Scientist: A phenylalanine on a helix, offering an aromatic ring beside a set of strands, is the most distinctive residue of this site. The target is the RNA chaperone Hfq from Paraburkholderia, and the binder is a helical minibinder of 88 residues.

The target sequence is MTALPDVQDDFLRILIKNKTAVNVFLVSGIRLSGQLAAFDQFAVLLGSDSGSQLVFKHAISTVLPVNGRAQASEPTEVPVSGGKPNHVRGRVR

The starting design is SREIYKERIYATQEEIQRFFEEMLAKASPKKQEEIRKRQRVDREVFRMFQEEIRKGPSEAEMEELLNQILFVMLFVYSNVQDVMKLPD

Backbone model:
Amino acid sequence: MTALPDVQDDFLRILIKNKTAVNVFLVSGIRLSGQLAAFDQFAVLLGSDSGSQLVFKHAISTVLPVNGRAQASEPTEVPVSGGKPNHVRGRVR
Amino acid sequence: SREIYKERIYATQEEIQRFFEEMLAKASPKKQEEIRKRQRVDREVFRMFQEEIRKGPSEAEMEELLNQILFVMLFVYSNVQDVMKLPD
């Protein structure tokens, strides 16, 4: 049986598509910064000015998008803020 | 308004914390260790949200923060559920 659509993967795809900078928090407490370049079912590829590194998904605690002041970008296809998150207040309990 | 977004951000973190506690109650000791590591990181991540809120962000920036913590919540749910599936 196919797993439910991987919500995590869908968000990762959005971050890659929008070239959103991220902080990747490892379960060890280490924080990695960069831009997601690719992923598969086991790992993500995180790129930065220092180079690329492969990070296994099992080692990741969470991923936090970093949206500094770069809100004035071109019309983006899936800007979370620009699209009003589908009345998220109604789903947040 | 900014206050509504702020309230929802804190409510979302409360849900994340409740989820961690619920999973810790069900997990084997080995899985509890993995879940506690993630819970510790989540507390650090939430401190970053609190710092951003302290800066007095605009309504649009608060909406963005809410979208970010909702993303964190969904990621945490998926990640911790994968830990629960691991062999003992």

Colleague: Every structure and outcome we discuss comes from a prediction model, and none is measured.

Scientist: The first candidate changes the binder's threonine 12 to isoleucine, valine 41 to threonine and phenylalanine 71 to lysine, one in each helix. What happens?

Colleague: The combination is predicted to be harmful. Neither it nor the starting design settles reliably on Hfq, so contacts cannot explain the difference. The starting design stays.

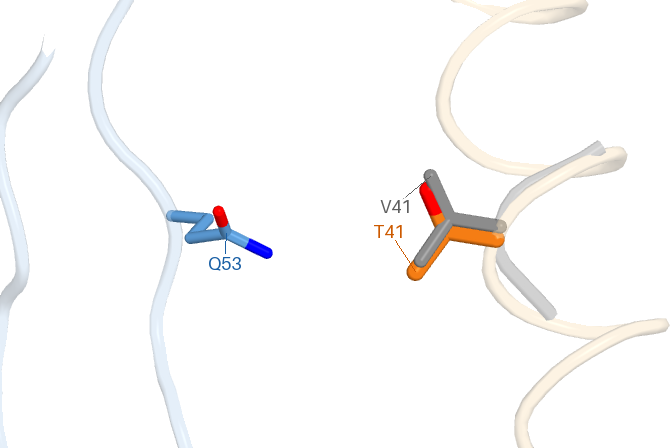
Valine 41 to threonine is overlaid near target Gln53, with the old side chain gray, the new one orange and target residues blue. Dashes in these pictures mark polar contacts in a single prediction; some don't hold up in repeat predictions, and the text doesn't count them.

Scientist: What about valine 41 to glycine, with glutamate 64 to leucine in the third helix?

Colleague: This pair is also predicted to be harmful and is dropped. Glycine tends to destabilize helices, but there is still no dependable interface to interpret.

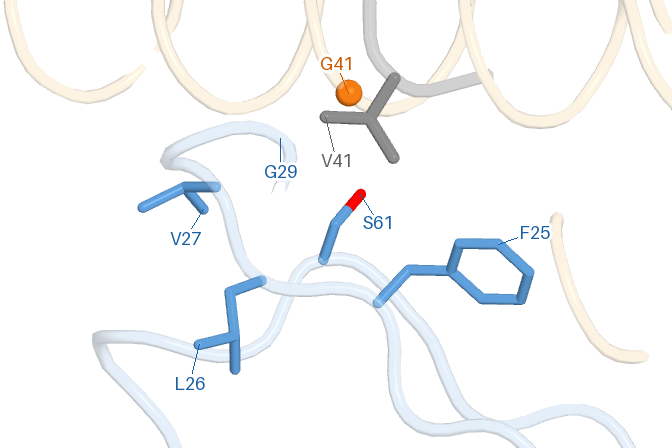
Valine 41 to glycine is shown with target Phe25, Val27 and Ser61.

Scientist: And valine 76 to threonine with lysine 85 to arginine, both in the third helix?

Colleague: Together they are predicted to be helpful, giving the best design so far. The binder now has a credible placement, with Thr76 hydrogen bonding to Thr62 on a target strand, while Arg85 only grazes the target's amino terminus. Threonine keeps valine's branched shape and adds a hydroxyl, which may help position the helix, though neither substitution is tested alone.

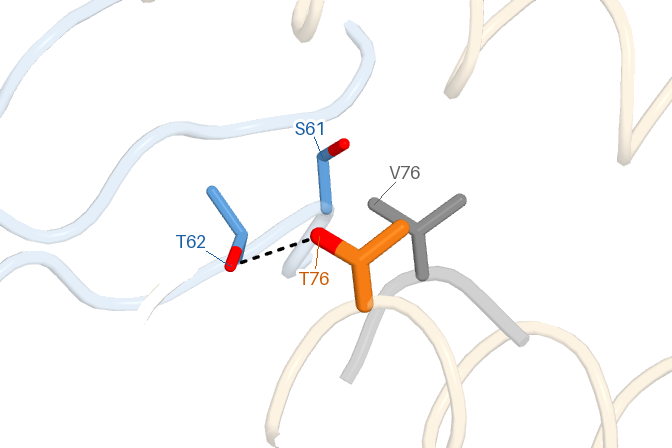
Valine 76 to threonine appears beside target Ser61 and Thr62.

Scientist: On that design, how does phenylalanine 71 to isoleucine fare?

Colleague: It is predicted to be helpful and is kept. The ring rests against target Pro65, whereas isoleucine also reaches Phe11 and Leu64, plausibly fitting this hydrophobic patch better. The binder shifts, bringing its Glu64 against target Gly68. Its Arg38 leaves target Ser61, its Leu74 leaves Phe11, and its Val72 loses a backbone hydrogen bond to Thr62.

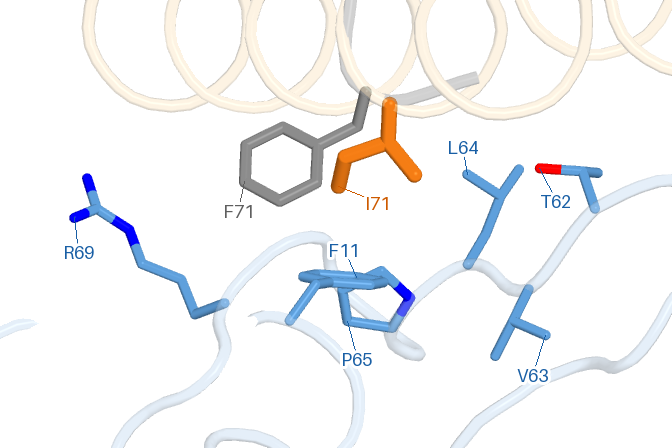
Phenylalanine 71 to isoleucine is shown among target Phe11, Leu64 and Pro65.

Scientist: What does valine 41 to threonine do by itself?

Colleague: The prediction is that it is very harmful, so valine stays. From the second helix, Val41 nestles against target Phe25, Val27 and Ser61, and with threonine the binder has no reliable placement. Since the shapes are similar, the likely cost is burying a hydroxyl against a largely nonpolar surface.

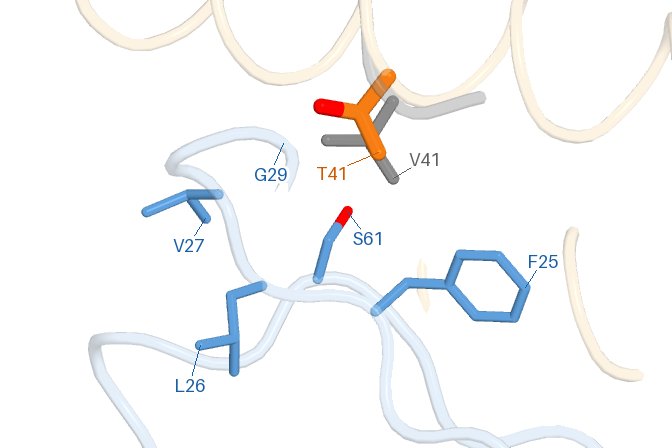
Valine 41 to threonine is laid onto the earlier pose beside target Phe25, Val27 and Ser61.

Scientist: Suppose the third helix changes leucine 74 to aspartate and asparagine 79 to serine?

Colleague: That is predicted to be strongly harmful, and neither is kept. Asp74 trades leucine's packing against target Val7 and Gln8 for a hydrogen bond to Gln8. Ser79 merely brushes target Ile60, losing asparagine's hydrogen bonds to Gln8 and the Ser61 backbone. As the binder moves, its Ile71 leaves target Leu64 and Pro65, and its Gln68 touches Pro65 without the former hydrogen bond. Serine may be too short, but the blame cannot be divided.

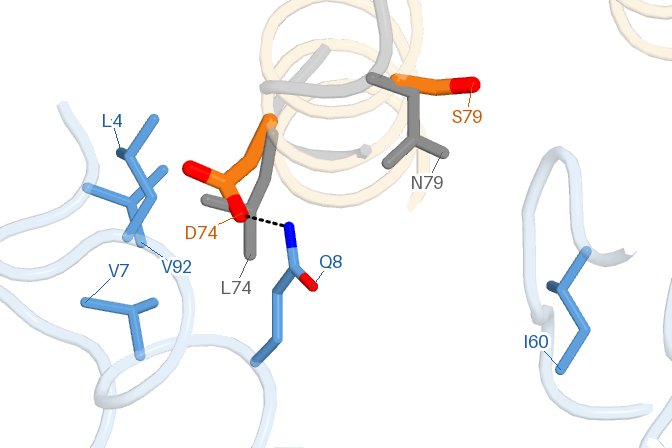
Leucine 74 to aspartate and asparagine 79 to serine are overlaid near target Val7, Gln8 and Ile60.

Scientist: How about methionine 48 to isoleucine, in the second helix?

Colleague: It is predicted to be very harmful, so methionine remains. Both side chains touch target Phe25, but the binder shifts, and its Glu64, Gln68 and Ile71 lose interactions with target Gly68 and Pro65. Perhaps flexible methionine accommodates the ring in a way that branched isoleucine can manage only by moving the whole binder.

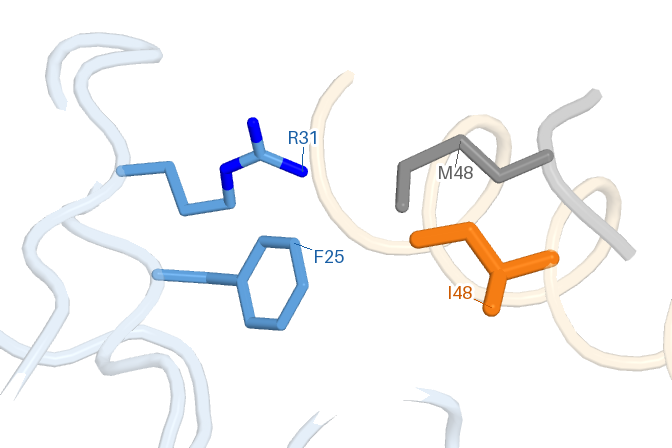
Methionine 48 to isoleucine appears with target Phe25 and Arg31.

Scientist: And alanine 60 to methionine, glutamate 61 to tryptophan and glutamate 63 to proline, early in the third helix?

Colleague: This set is predicted to be severely harmful and is discarded. Beforehand, Ala60 just skims target Arg69 and neither glutamate has a lasting contact. Afterwards, the binder has no dependable placement. Proline might distort the helix, or the larger residues might crowd it, but the contacts do not say.

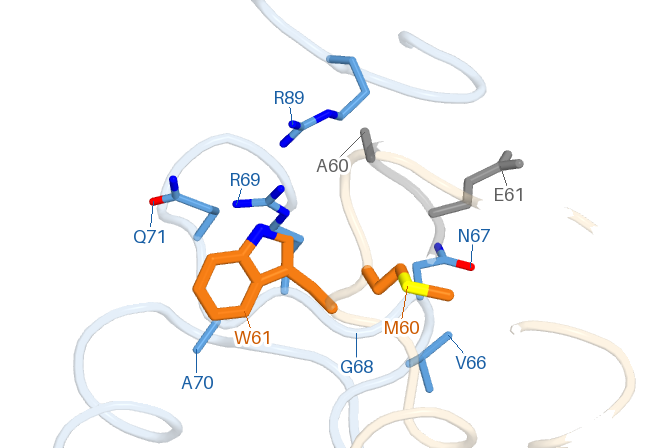
Glutamate 61 to tryptophan and alanine 60 to methionine are laid onto the earlier pose near target Asn67, Gly68 and Arg69.

Scientist: What comes of lysine 26 to leucine in the first helix, with asparagine 67 to serine and aspartate 82 to asparagine in the third?

Colleague: They are predicted to be helpful, and all carry forward. None of these positions steadily touches Hfq before or after. The binder shifts, its Phe49 and Glu64 leaving target Leu64 and Gly68, so the contacts leave the gain unexplained.

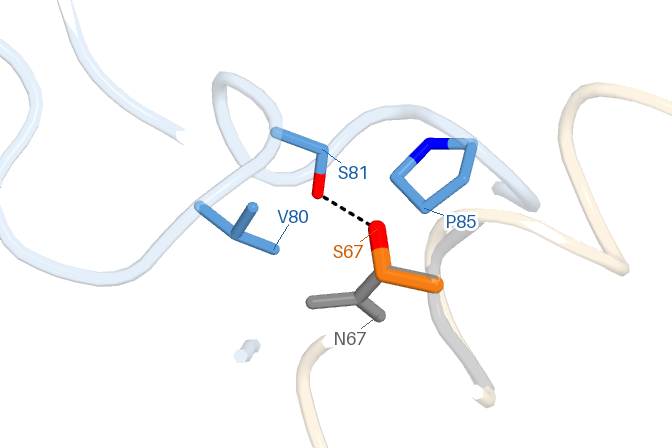
Asparagine 67 to serine is overlaid near target Val80, Ser81 and Pro85.

Scientist: What if the binder changes isoleucine 71 to phenylalanine and leucine 74 to aspartate?

Colleague: The pair is predicted to be helpful and becomes the best design so far. Phe71 keeps target Phe11 and Pro65 while exchanging Leu64 for Leu15 and Val63. Asp74 lies against target Phe11, whereas leucine meets Val7. The binder resettles, with its Arg38, Phe49 and Phe75 gaining target Ser61, Leu64 and Leu12 respectively, although its Asn79 loses the bond to the Ser61 backbone. Both new residues appear in less favored designs earlier, so their value probably depends on their neighbors.

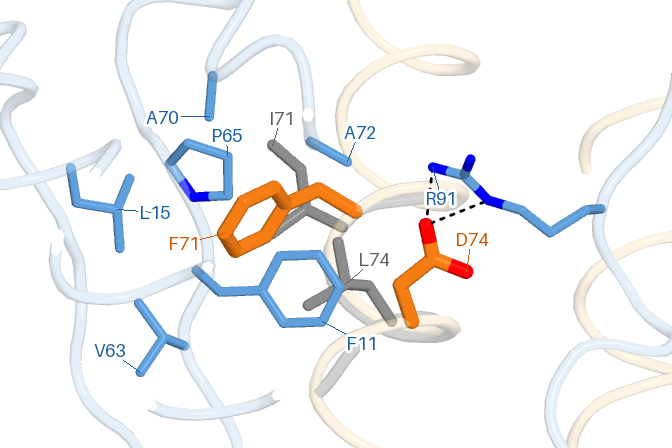
Isoleucine 71 to phenylalanine and leucine 74 to aspartate are overlaid among target Phe11, Leu15, Val63 and Pro65.

Scientist: How does glutamate 15 to aspartate in the first helix fare, alongside phenylalanine 75 to valine in the third?

Colleague: The predicted effect is very harmful, and both are dropped. Glu15 has no stable contact, but Phe75 spans target Gln8, Phe11 and Leu12 on the helix and Thr62 and Val63 on the strand. The candidate loses its reliable placement, probably because valine cannot fill that space, though that substitution is not isolated.

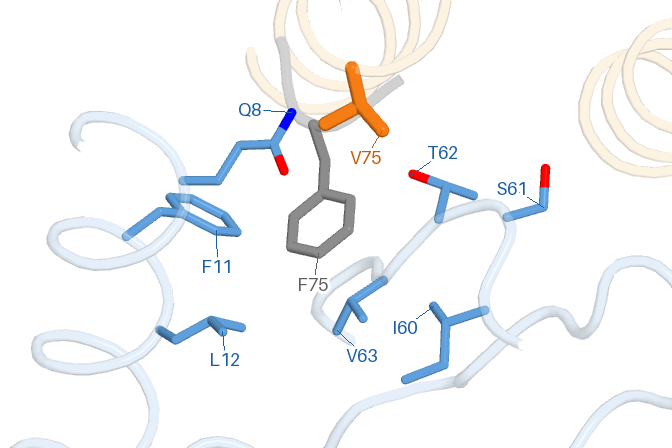
Phenylalanine 75 to valine is shown among target Gln8, Phe11, Leu12, Thr62 and Val63.

Scientist: And glutamate 22 to asparagine in the first helix, with valine 41 to leucine?

Colleague: That candidate is predicted to be highly harmful and is set aside. Glu22 makes no lasting contact, while Val41 still fits against target Phe25, Val27 and Ser61. No convincing arrangement survives the changes. Taken with the threonine result, this suggests that the spot needs a side chain both small and nonpolar.

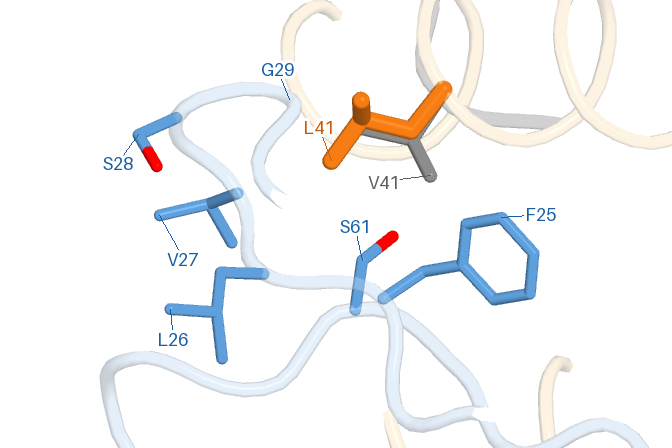
Valine 41 to leucine is laid onto the earlier pose beside target Phe25, Val27 and Ser61.

Scientist: What about phenylalanine 71 to leucine with asparagine 79 to lysine?

Colleague: These are predicted to be very harmful, so neither stays. Phe71 covers target Phe11, Leu15, Val63 and Pro65, while Asn79 bonds to the target's Ile60 backbone and touches Ser61. The altered binder cannot be placed with confidence. Since isoleucine serves at 71 earlier, I suspect the long, charged lysine, but either could be responsible.

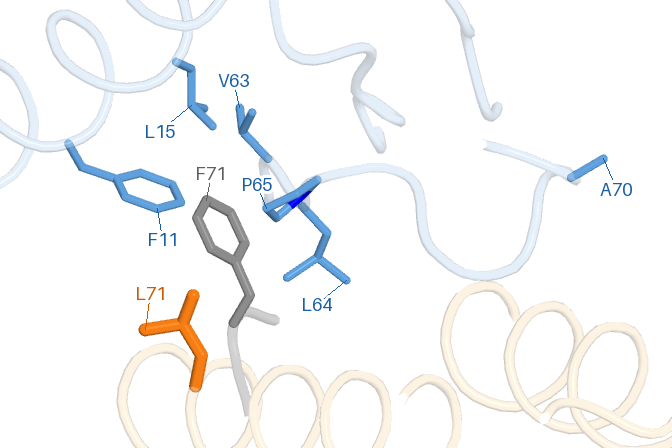
Phenylalanine 71 to leucine appears among target Phe11, Leu15, Val63 and Pro65.

Scientist: What follows from glutamate 15 to valine, plus serine 78 to alanine in the third helix?

Colleague: They are predicted to be helpful, and both join the best design so far. Binder position 15 still has no steady contact. Ser78 touches only target Gln8, whereas Ala78, with the binder shifted, also meets Val7 and Phe11. Alanine favors helices and suits nonpolar neighbors, which could explain the gain, although Val15 may contribute.

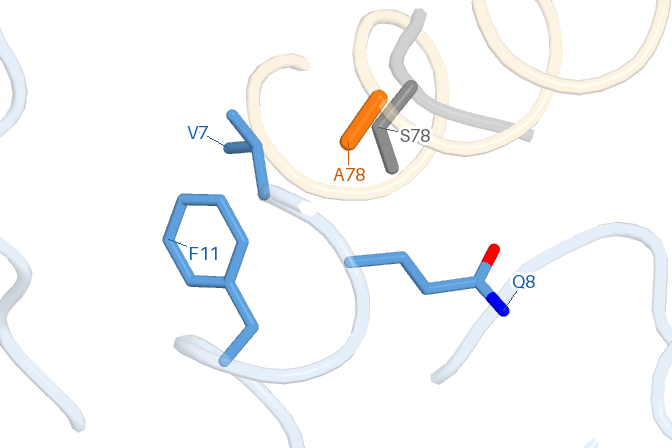
Serine 78 to alanine is shown with target Val7, Gln8 and Phe11.

Scientist: And arginine 8 to glutamine in the first helix, with phenylalanine 49 to methionine in the second?

Colleague: The pair is predicted to be harmless but brings no gain, so it is not adopted. Neither residue at binder position 8 holds a contact. Met49 only grazes target Leu64, where phenylalanine packs, and a shift takes binder Phe71 off target Ala70. Close packing at those spots seems dispensable.

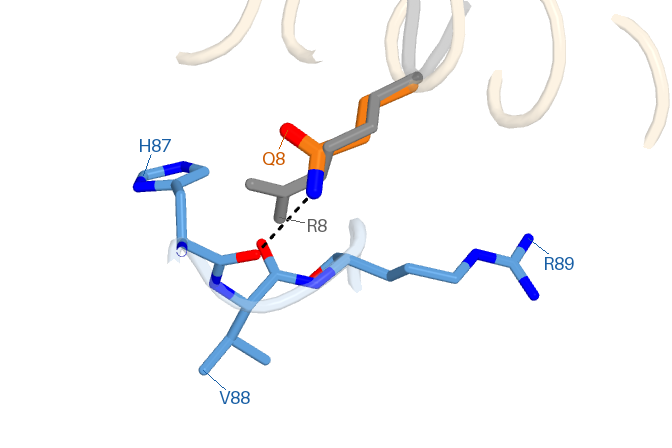
Arginine 8 to glutamine is overlaid near target His87, Val88 and Arg89.

Scientist: What does serine 67 to tyrosine do?

Colleague: It is predicted to be neutral, and serine stays. Ser67 by now lies against Arg69 in a target loop. Tyrosine meets target Pro65 instead, and the binder moves, parting its Phe71 from target Ala70. The larger ring seems simply to exchange contacts of similar worth.

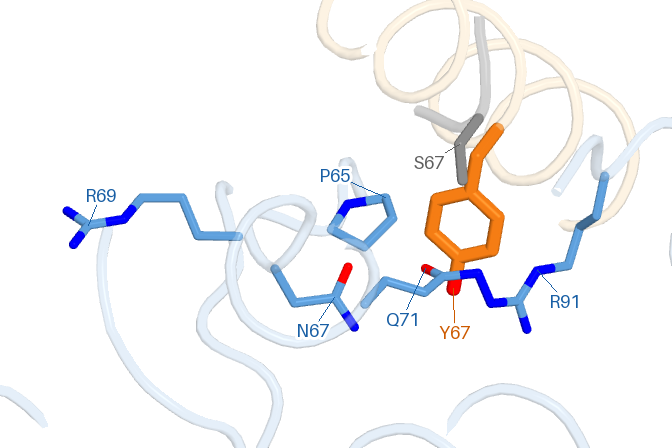
Serine 67 to tyrosine appears near target Pro65, Asn67 and Arg69.

Scientist: How about arginine 8 to glutamine alone?

Colleague: The prediction is harmless, with no advantage to carry forward. Neither side chain steadily engages Hfq, which fits that indifference. The binder shifts, its Glu64 gaining target Asn67 and its Phe71 losing Ala70.

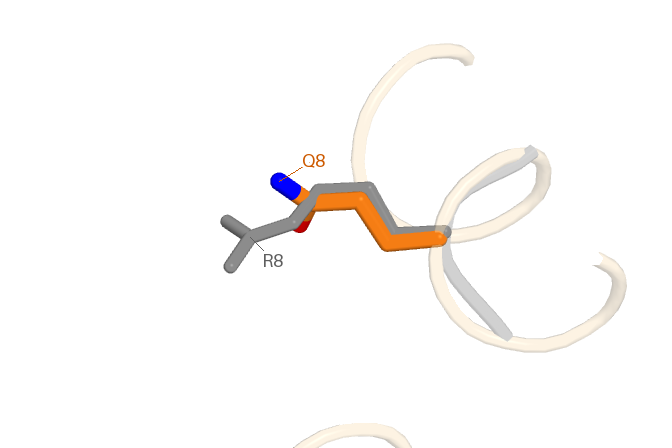
Arginine 8 to glutamine is overlaid with no target residue close enough to draw.

Scientist: And phenylalanine 19 to leucine in the first helix, with phenylalanine 71 to lysine and alanine 78 to serine?

Colleague: The set is predicted to be severely harmful and is rejected. It alters Phe19, which rests on target Pro85, along with Phe71 and Ala78, which both touch target Phe11, and no trustworthy placement remains. A charge in the hydrophobic patch around target Phe11 and Leu15 is a plausible cause, though the effects cannot be separated.

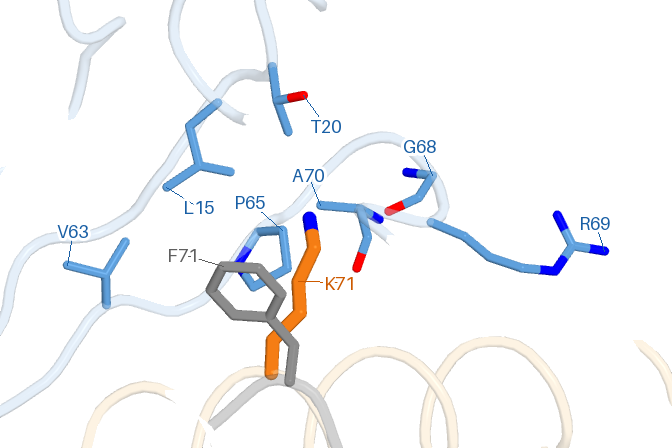
Phenylalanine 71 to lysine is laid onto the earlier pose near target Leu15, Val63 and Pro65.

Scientist: Which design is best overall?

Colleague: It is the one that gains Val15 and Ala78, and it is predicted to be far better than the start, with a confidently modelled interface. It also carries Leu26, Ser67, Asp74, Thr76, Asn82 and Arg85, with phenylalanine restored at 71.

Its sequence is SREIYKERIYATQEVIQRFFEEMLALASPKKQEEIRKRQRVDREVFRMFQEEIRKGPSEAEMEELLSQILFVMDFTYANVQNVMRLPD

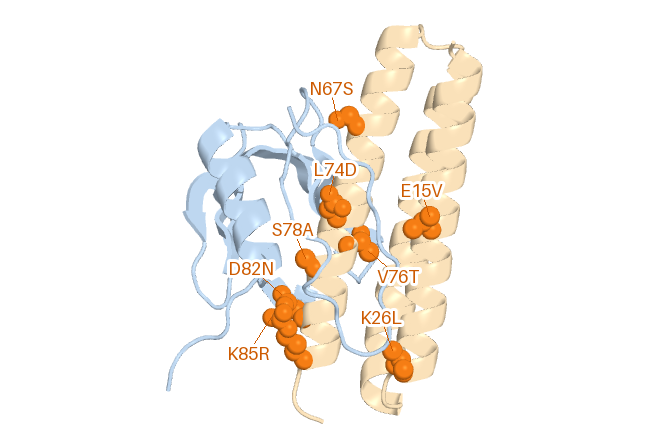
The whole final complex shows the target in pale blue and the binder in pale orange, with side chains that differ from the start as orange spheres.

Scientist: So what does this target want from a binder?

Colleague: The predictions favor a third helix that covers the surface around target Phe11 with nonpolar side chains: a large ring at binder position 75, phenylalanine or, depending on context, isoleucine at 71, and a small alanine at 78. Beside these, they favor polar residues with partners. Binder Thr76 hydrogen bonds to target Thr62, Asn79 to Gln8 and the Ile60 backbone, Gln68 to the Pro65 backbone, and Asn82 to Asp6. On the second helix, they favor compact Val41 and flexible Met48 against target Phe25.

The clearest things to avoid in the binder are threonine at 41 and isoleucine at 48. Less directly, the combined substitutions argue against enlarging 41, shrinking 75, putting a charge at 71 or replacing Asn79. Positions 8, 49 and 67 appear more forgiving.